Target, an acyl-CoA thioesterase from Ignavibacteria: MDTELTSLTPFEMIIPVEQEHIDQLNHVGNLIYVKWIQEAAINHWMTCAEPHLTETIAFVIARHEIDYKYSAKLGDTVVVKTWVGKTRKHLFERYTTIYRQSDSRVFVEALSLWCPIDIKTLSPMRPTEELISNWSVE

Starting antibody, numbered sequentially along each chain: VH: QVQLQQPGAELVKPGASVKLSCKASGYPFFGFIFNWVKQRPGQGLEWIGNIDPLYDILHYNEKFKNKATLTVDTSSSTAYMQLSSLTSDDSAVYYCANGSIPFKYWGQGTLVTVSA VL: DIVMTQAAPSVPVTPGESVSISCRSSKSLLNSAGINVLYWFLQRPGQSPQLLIYRASNRASGVPDRFSGSGSGTAFTLRISRVEAEDVGVYYCLQSFDLRLTFGAGTKLELK

Predicted starting complex, target first:
Amino acid sequence: MDTELTSLTPFEMIIPVEQEHIDQLNHVGNLIYVKWIQEAAINHWMTCAEPHLTETIAFVIARHEIDYKYSAKLGDTVVVKTWVGKTRKHLFERYTTIYRQSDSRVFVEALSLWCPIDIKTLSPMRPTEELISNWSVE
Amino acid sequence: QVQLQQPGAELVKPGASVKLSCKASGYPFFGFIFNWVKQRPGQGLEWIGNIDPLYDILHYNEKFKNKATLTVDTSSSTAYMQLSSLTSDDSAVYYCANGSIPFKYWGQGTLVTVSA
Amino acid sequence: DIVMTQAAPSVPVTPGESVSISCRSSKSLLNSAGINVLYWFLQRPGQSPQLLIYRASNRASGVPDRFSGSGSGTAFTLRISRVEAEDVGVYYCLQSFDLRLTFGAGTKLELK
Repeated sequence: MDTELTSLTPFEMIIPVEQEHIDQLNHVGNLIYVKWIQEAAINHWMTCAEPHLTETIAFVIARHEIDYKYSAKLGDTVVVKTWVGKTRKHLFERYTTIYRQSDSRVFVEALSLWCPIDIKTLSPMRPTEELISNWSVE
Repeated sequence: QVQLQQPGAELVKPGASVKLSCKASGYPFFGFIFNWVKQRPGQGLEWIGNIDPLYDILHYNEKFKNKATLTVDTSSSTAYMQLSSLTSDDSAVYYCANGSIPFKYWGQGTLVTVSA
Repeated sequence: DIVMTQAAPSVPVTPGESVSISCRSSKSLLNSAGINVLYWFLQRPGQSPQLLIYRASNRASGVPDRFSGSGSGTAFTLRISRVEAEDVGVYYCLQSFDLRLTFGAGTKLELK
């Protein structure tokens, strides 16, 4: 793996758990984890992709597979760590782990499948060789 | 070639609301996150919040979460910010900004004057 | 929220001189991918802000090469070589590392 490519380096967001994240059971709500998974992926793309790619290509979610392992609570600080996987035809795999910063307790593990679209037409597009080589491990 | 068109001024009464527009042209609307920025006369820049029209994701500066409401109308390529319960502290220039490099493109700003 | 500090509220300069403007953050802006998510802007009198530098060190399109950005982590510098009259205005730094963005208070560049 070429560690010089910033797009292939795992990307992290650090998020303090605040009251707005908490559901009626006094834990982070399940939909909040989905929001964090998506925000981490989008931030990775928007921060690390070359401008000519982000100007013409966006990704939309096709599938999330999420394992909820443990509950985060008010006062926790979570790390949302995300990285790219393989391609499946036109879909791009992305893995995400959400864990507590203080002790590495894993809250969530996820696999997401993202579909590239042409921003002008809003239609699915065939991945280019540049997109696959920079945003997929295979 | 991207342009963000904002009305030049709005005169409003205390307690009222105003809806500020930011019309984007020069393509592509869904590729841009819209940021809103406040600047009081003689003061610095203050980030209000942003809206991503593709993913329907919103973020607000905590200071403005009960003051500003961000929306988009994709059919007209226009981003909106509604300011509610206006006071003299809300008198300022309000900018919209976007781009694939964030804040690459700026509107000319709308001067909001809140006066009795 | 991340606090952005521009310690100098103003900097006097003579045209032709070089100047440096500092910006510090309360947290590291270096993300896990090795990118410093910091931006520099110039607001000339009566105008909208203009992006000068993105990701700490990359000049935006159309920005003269006398503008350069440097720094990493919590300390960043905008350098302007051979200052011109058109460079007068207020310079702001902005962090976009966090989901809630914050500007520095600004540094006014004044001709003397």

All structures and effects described here come from computation, not from experiment.

## Variant 1

What follows from heavy Tyr27 to His, heavy Ile57 to Arg, light Ser32 to Asp and light Arg100 to Ile? Tyr27 has no steady contact, Ile57 touches target Glu39, Ser32 hydrogen-bonds to the target backbone at Pro10 and Glu12, and Arg100 pairs with target Glu18.

Result: A large predicted loss, with no reliable pose. Removing a salt bridge and placing Asp near target Glu12 may both contribute.

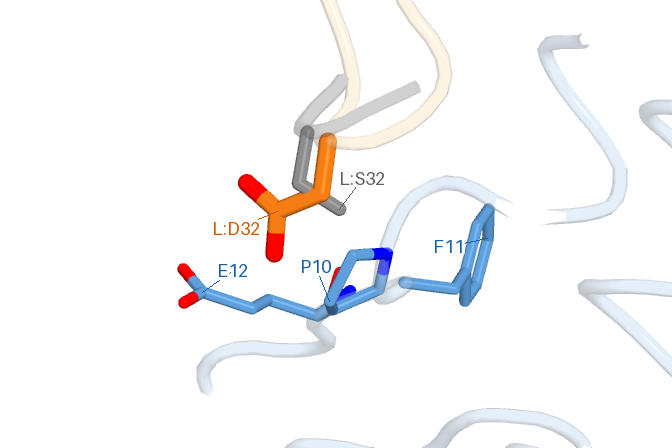
Light Ser32 (gray) to Asp (orange), overlaid on the earlier pose beside target Pro10, Phe11 and Glu12 (blue). Only one of the repeated predictions is pictured each time, with dashes for its possible hydrogen bonds; a bond that most other predictions lack is treated as absent in the text.

## Variant 2

How does light Asn31 to His fare? The Asn only grazes target Phe11 and Thr47.

Result: Predicted affinity increases, making this the working design. His rests against Phe11 and hydrogen-bonds to the target's Glu12 backbone, suggesting that a polar ring suits both partners.

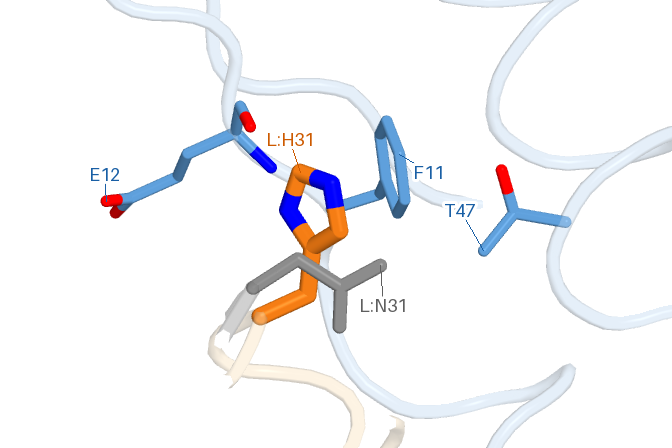
Light Asn31 to His, with target Phe11, Glu12 and Thr47.

## Variant 3

What about heavy His59 to Lys with light Tyr54 to Gly? His59 hydrogen-bonds to target Glu39, and the framework residue Tyr54 brushes target Pro51.

Result: The pair is predicted to strengthen binding and is carried forward. Neither new residue makes steady contact. Light Ala33 reaches target Phe11 and light Leu99 reaches target Met46, but other contacts vanish, leaving the gain unexplained.

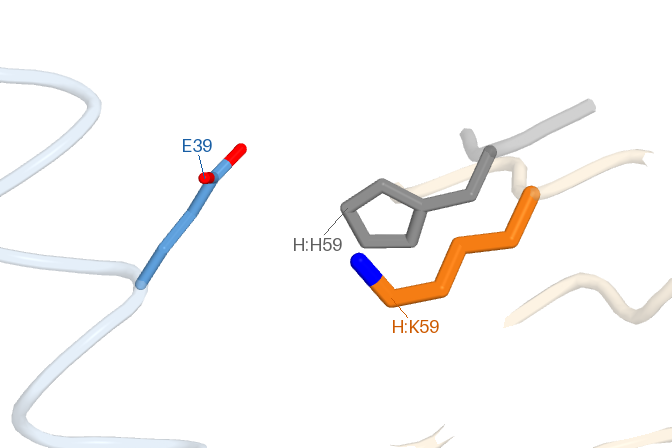
Heavy His59 to Lys, with target Glu39.

## Variant 4

What comes of heavy Gly31 to Phe, heavy Asp52 to Phe and light Ala33 to Pro? Gly31 skims target Ile119, Asp52 has no steady partner, and Ala33 touches target Phe11.

Result: A large predicted gain, and all three are kept. Phe31 meets target Ala58, Ile119 and Leu122; Phe52 meets target Ile42 and Met46; Pro33 meets target Thr6, Thr9, Phe11 and Cys48. Heavy Lys59 also forms a salt bridge with target Glu39. Burying more nonpolar surface probably helps, though the credit cannot be divided.

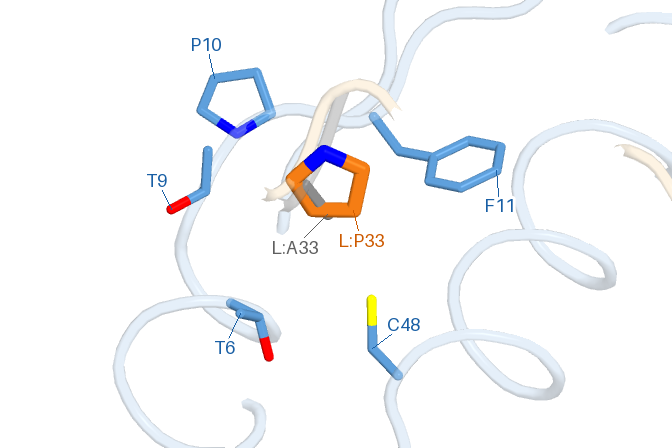
Light Ala33 to Pro, with target Thr6, Thr9, Phe11 and Cys48.

## Variant 5

How do heavy Tyr55 to His and light Arg55 to Tyr affect binding? Tyr55 touches target Ile42 and hydrogen-bonds to the target's Phe59 backbone. Arg55 bonds to the target backbone from Thr47 to Ala49.

Result: Predicted affinity decreases sharply. Heavy His55 keeps both contacts and adds target Trp114, but light Tyr55 makes only glancing ones. It likely cannot replace arginine's several hydrogen-bond donors at this helix end.

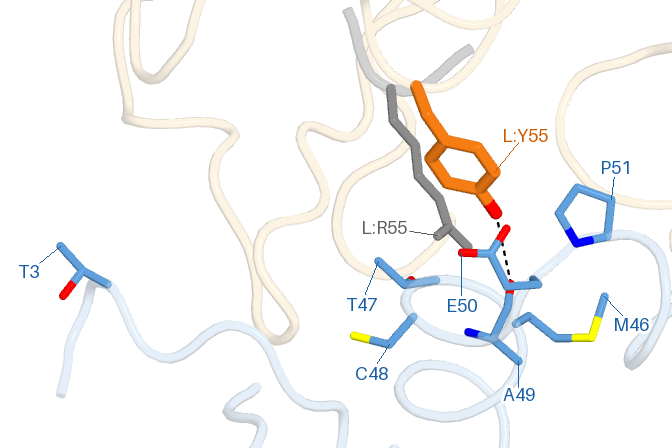
Light Arg55 to Tyr, with target Met46 through Pro51.

## Variant 6

What if heavy Phe52 to Tyr joins light Arg55 to Tyr, Asn58 to Asp and Leu99 to Lys? Phe52 touches target Ile42 and Met46, Arg55 holds the target backbone, Asn58 has no steady contact, and Leu99 touches target Asn43.

Result: The set is predicted to weaken binding greatly, and no dependable pose emerges. Losing Arg55 is again a suspect, as is adding a hydroxyl against nonpolar residues.

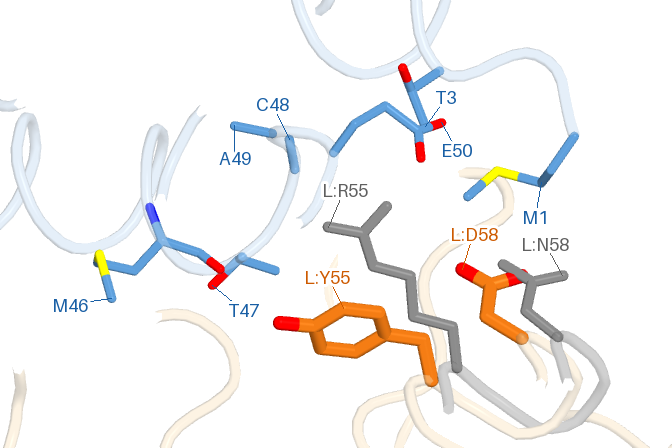
Light Arg55 to Tyr and Asn58 to Asp, overlaid on the earlier pose near target Met46 through Glu50.

## Variant 7

Where do heavy Phe32 to Tyr, heavy Lys59 to His and light Val37 to Ser lead? Phe32 lacks a steady partner, Lys59 pairs with target Glu39, and Val37 grazes target Thr47.

Result: Predicted affinity is essentially unchanged, so the working design stays. Tyr32 and Ser37 remain peripheral, while His59 hydrogen-bonds to Glu39, which apparently accepts either partner.

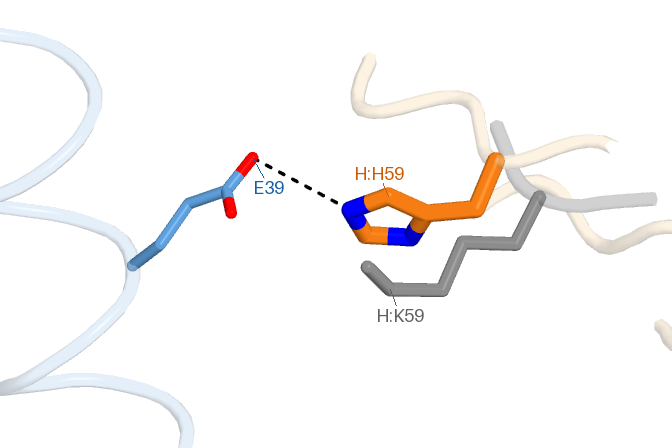
Heavy Lys59 to His, with target Glu39.

## Variant 8

What is the effect of heavy Pro28 to Leu plus light His31 to Trp, Pro33 to Gln and Arg55 to Thr? Pro28 touches target Ile119 and Leu122, His31 and Pro33 share target Phe11, and Arg55 bonds to the target backbone.

Result: The predicted loss is large, and the complex cannot be modelled with confidence. Thr is probably too short to replace Arg55, but all four mutations disturb existing contacts.

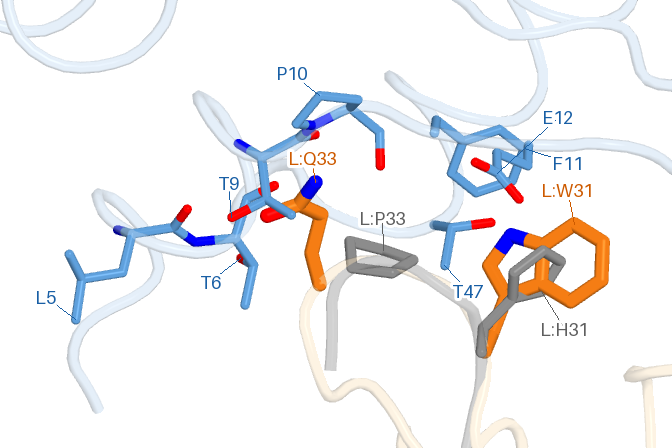
Light Pro33 to Gln and His31 to Trp, overlaid on the earlier pose near target Thr6, Thr9 and Phe11.

## Variant 9

How does the heavy chain take Pro28 to Met, Leu54 to Ala, Lys59 to Ile and Ser100 to Thr? Pro28 touches target Ile119 and Leu122, and Lys59 pairs with target Glu39. Leu54 skims target Ala58 to Val60, and Ser100 skims target Met46 and Thr54.

Result: Predicted affinity decreases. Thr100 settles against Met46 and Thr54, bonding to the latter's backbone, but the other three new residues make no steady contact. Their lost interactions seem to outweigh that addition.

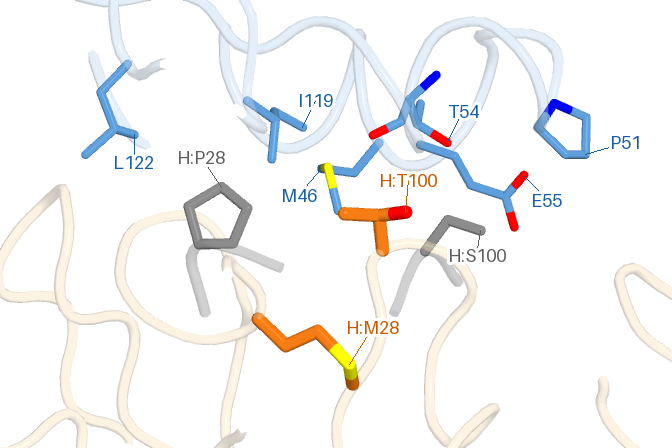
Heavy Ser100 to Thr and Pro28 to Met, with target Met46, Thr54, Ile119 and Leu122.

## Variant 10

What happens with heavy Pro28 to Arg and light Ile35, Asn58 and Leu99 each to Pro? Pro28 touches target Ile119 and Leu122; Ile35 touches target Thr6, Thr47 and Cys48; Leu99 touches target Asn43; Asn58 has no steady partner.

Result: A predicted loss. Arg28 retains only Leu122, Pro35 only Thr47, and the other prolines hold no steady contact. Thinner packing is a likely cause, and proline may also distort the loops.

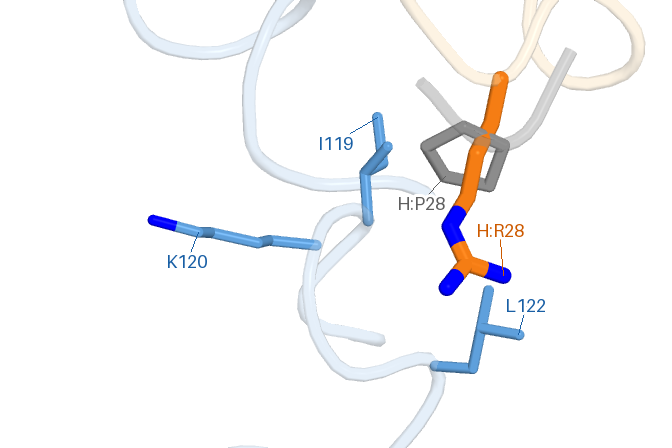
Heavy Pro28 to Arg, with target Ile119, Lys120 and Leu122.

## Variant 11

What do heavy Phe52 to Tyr and heavy Tyr55 to Arg do? Both original rings touch target Ile42; Phe52 also meets target Met46, and Tyr55 bonds to the target's Phe59 backbone.

Result: They are predicted to weaken binding severely, leaving no trustworthy pose. A hydroxyl and a charge may be costly to bury in this nonpolar patch.

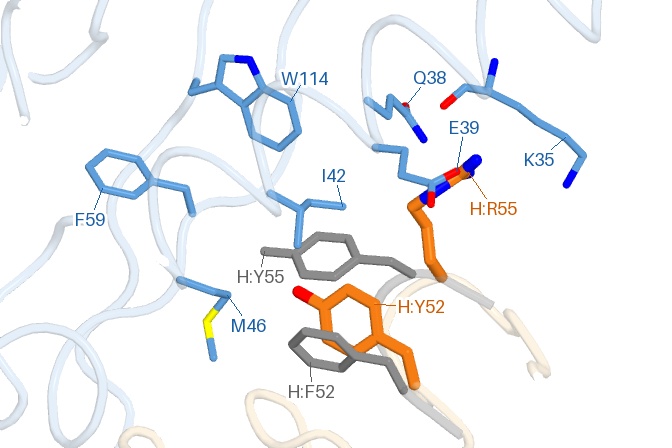
Heavy Tyr55 to Arg and Phe52 to Tyr, overlaid on the earlier pose near target Ile42, Met46 and Phe59.

## Variant 12

How do heavy Ile57 to Phe, heavy Lys59 to His, light Ser32 to Thr and light Gly54 to Tyr fare? Ile57 brushes target Ile42, Lys59 pairs with target Glu39, Ser32 bonds to the target's Glu12 backbone, and Gly54 has no steady contact.

Result: Predicted affinity increases, and this becomes the working design, undoing both mutations of variant 3. Phe57 lies against target Gln38, Glu39 and Ile42, and His59 hydrogen-bonds to Glu39. Thr32 meets target Thr9, and Tyr54 meets target Pro51. The two added rings plausibly cover more surface, though neither is tested alone.

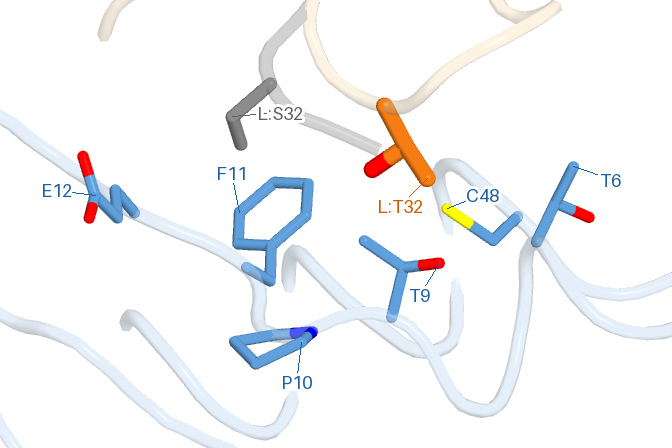
Light Ser32 to Thr, with target Thr9 through Glu12.

## Variant 13

What about heavy Phe31 to Glu and Phe57 to Tyr, with light Pro33 and Arg55 each to Leu? Phe31 touches target Ala58, Ile119 and Leu122; Phe57 touches target Gln38, Glu39 and Ile42; Pro33 touches target Thr9; Arg55 bonds to the target backbone.

Result: A large predicted loss, without a credible pose. Glu31 would bring charge to a nonpolar patch, and the Leu55 side chain cannot donate hydrogen bonds; either could be responsible.

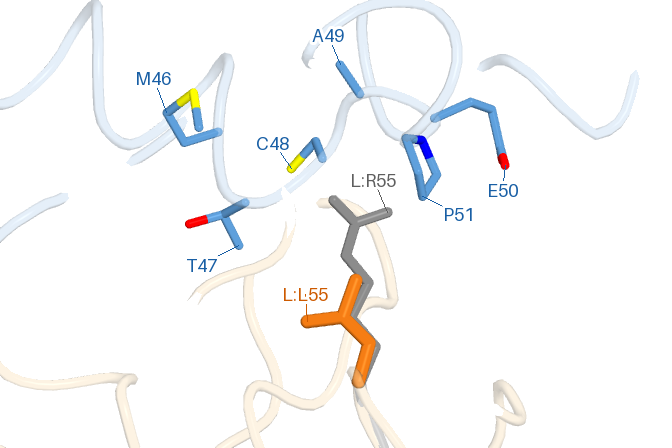
Light Arg55 to Leu, overlaid on the earlier pose near target Met46 through Pro51.

## Variant 14

What follows from heavy Phe31 to Leu, Leu58 to Glu and Ile101 to Arg, with light Arg100 to His? Phe31 spans target Ala58, Ile119 and Leu122, and Ile101 touches target Pro51. Leu58 and Arg100 graze target Lys35 and Glu18, respectively.

Result: The combination is predicted to weaken binding. Arg101 adds backbone bonds to target Met46 and Ala49, but light Arg55 loses its bond to Met46. Glu58 and His100 make no steady contact, and Leu31 reaches only Ala58, suggesting it is too small.

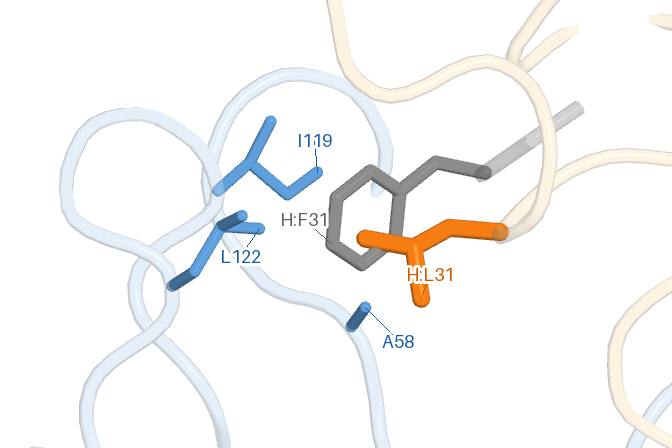
Heavy Phe31 to Leu, with target Ala58, Ile119 and Leu122.

## Variant 15

What comes of heavy Phe32 and Tyr55 each to Leu, with light Thr32 to Ile and Pro33 to Arg? Phe32 touches target Ile119, Tyr55 engages target Ile42 and the Phe59 backbone, and both light residues touch target Thr9.

Result: Predicted affinity decreases. Ile32 adds target Phe11 and Cys48, and Arg33 reaches target Thr6, Cys48, Asn134 and Trp135. However, Leu32 loses Ile119 and Leu55 loses the backbone bond, which may matter more.

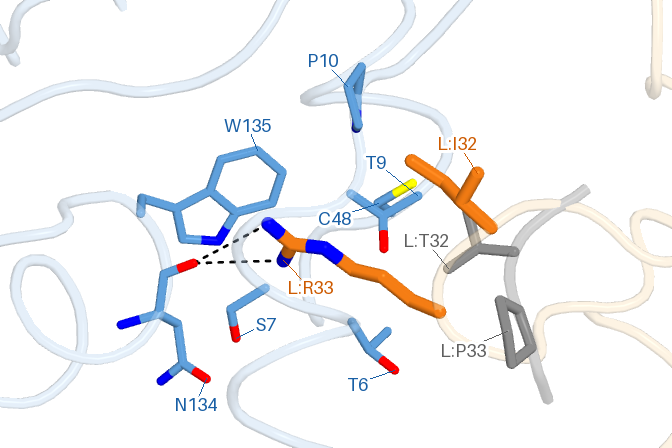
Light Pro33 to Arg and Thr32 to Ile, with the old binder overlaid on the new pose near target Thr9, Cys48 and Trp135.

## Variant 16

How do heavy Pro28 to Thr and heavy Tyr55 to His compare? Pro28 touches target Ile119, while Tyr55 engages target Ile42 and the Phe59 backbone.

Result: A predicted loss. His55 preserves both interactions, but Thr28 only skims target Ile119 and Leu122. Looser packing there, or the smaller ring of His, could be the reason.

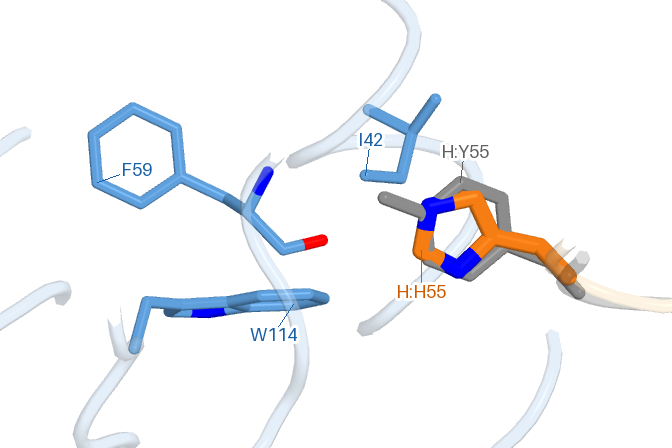
Heavy Tyr55 to His, with target Ile42, Phe59 and Trp114.

## What the predictions favor

Variant 12 is the best design overall, a large predicted gain over the start. It carries heavy Phe31, Phe52 and Phe57, and light His31, Thr32 and Pro33.

Final sequence: VH: QVQLQQPGAELVKPGASVKLSCKASGYPFFFFIFNWVKQRPGQGLEWIGNIFPLYDFLHYNEKFKNKATLTVDTSSSTAYMQLSSLTSDDSAVYYCANGSIPFKYWGQGTLVTVSA VL: DIVMTQAAPSVPVTPGESVSISCRSSKSLLHTPGINVLYWFLQRPGQSPQLLIYRASNRASGVPDRFSGSGSGTAFTLRISRVEAEDVGVYYCLQSFDLRLTFGAGTKLELK

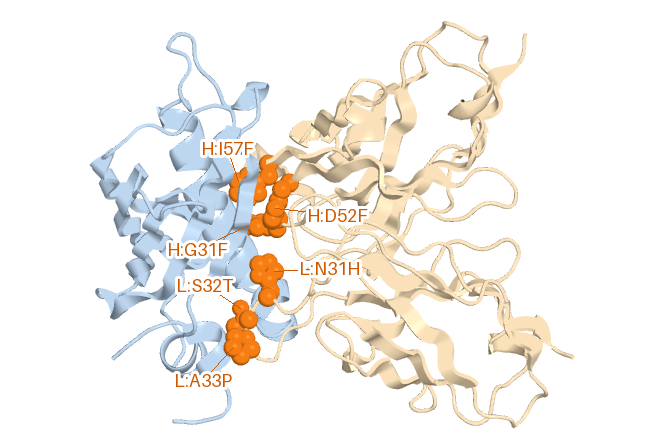
The final complex, with the target pale blue, the binder pale orange and mutated side chains as orange spheres.

The predictions favor rings over the target's nonpolar patches: heavy Pro28 and Phe31 at Ile119, and heavy Phe52, Tyr55 and Phe57 around Ile42, with Tyr55 also bonding to the Phe59 backbone. Light His31 suits target Phe11, compact light Thr32 and Pro33 suit target Thr9, and light Ile35 covers target Thr47 and Cys48.

Among polar contacts, light Arg55 appears central, donating hydrogen bonds to the backbone around target Thr47; every variant replacing it shows a large predicted loss. Target Glu39 accepts His or Lys at heavy position 59.

The predictions argue against replacing light Arg55 or heavy Pro28, shrinking heavy Phe31 or Tyr55, and adding charges or hydroxyls against the nonpolar patches, though these cautions all rest on mutations tested in combination.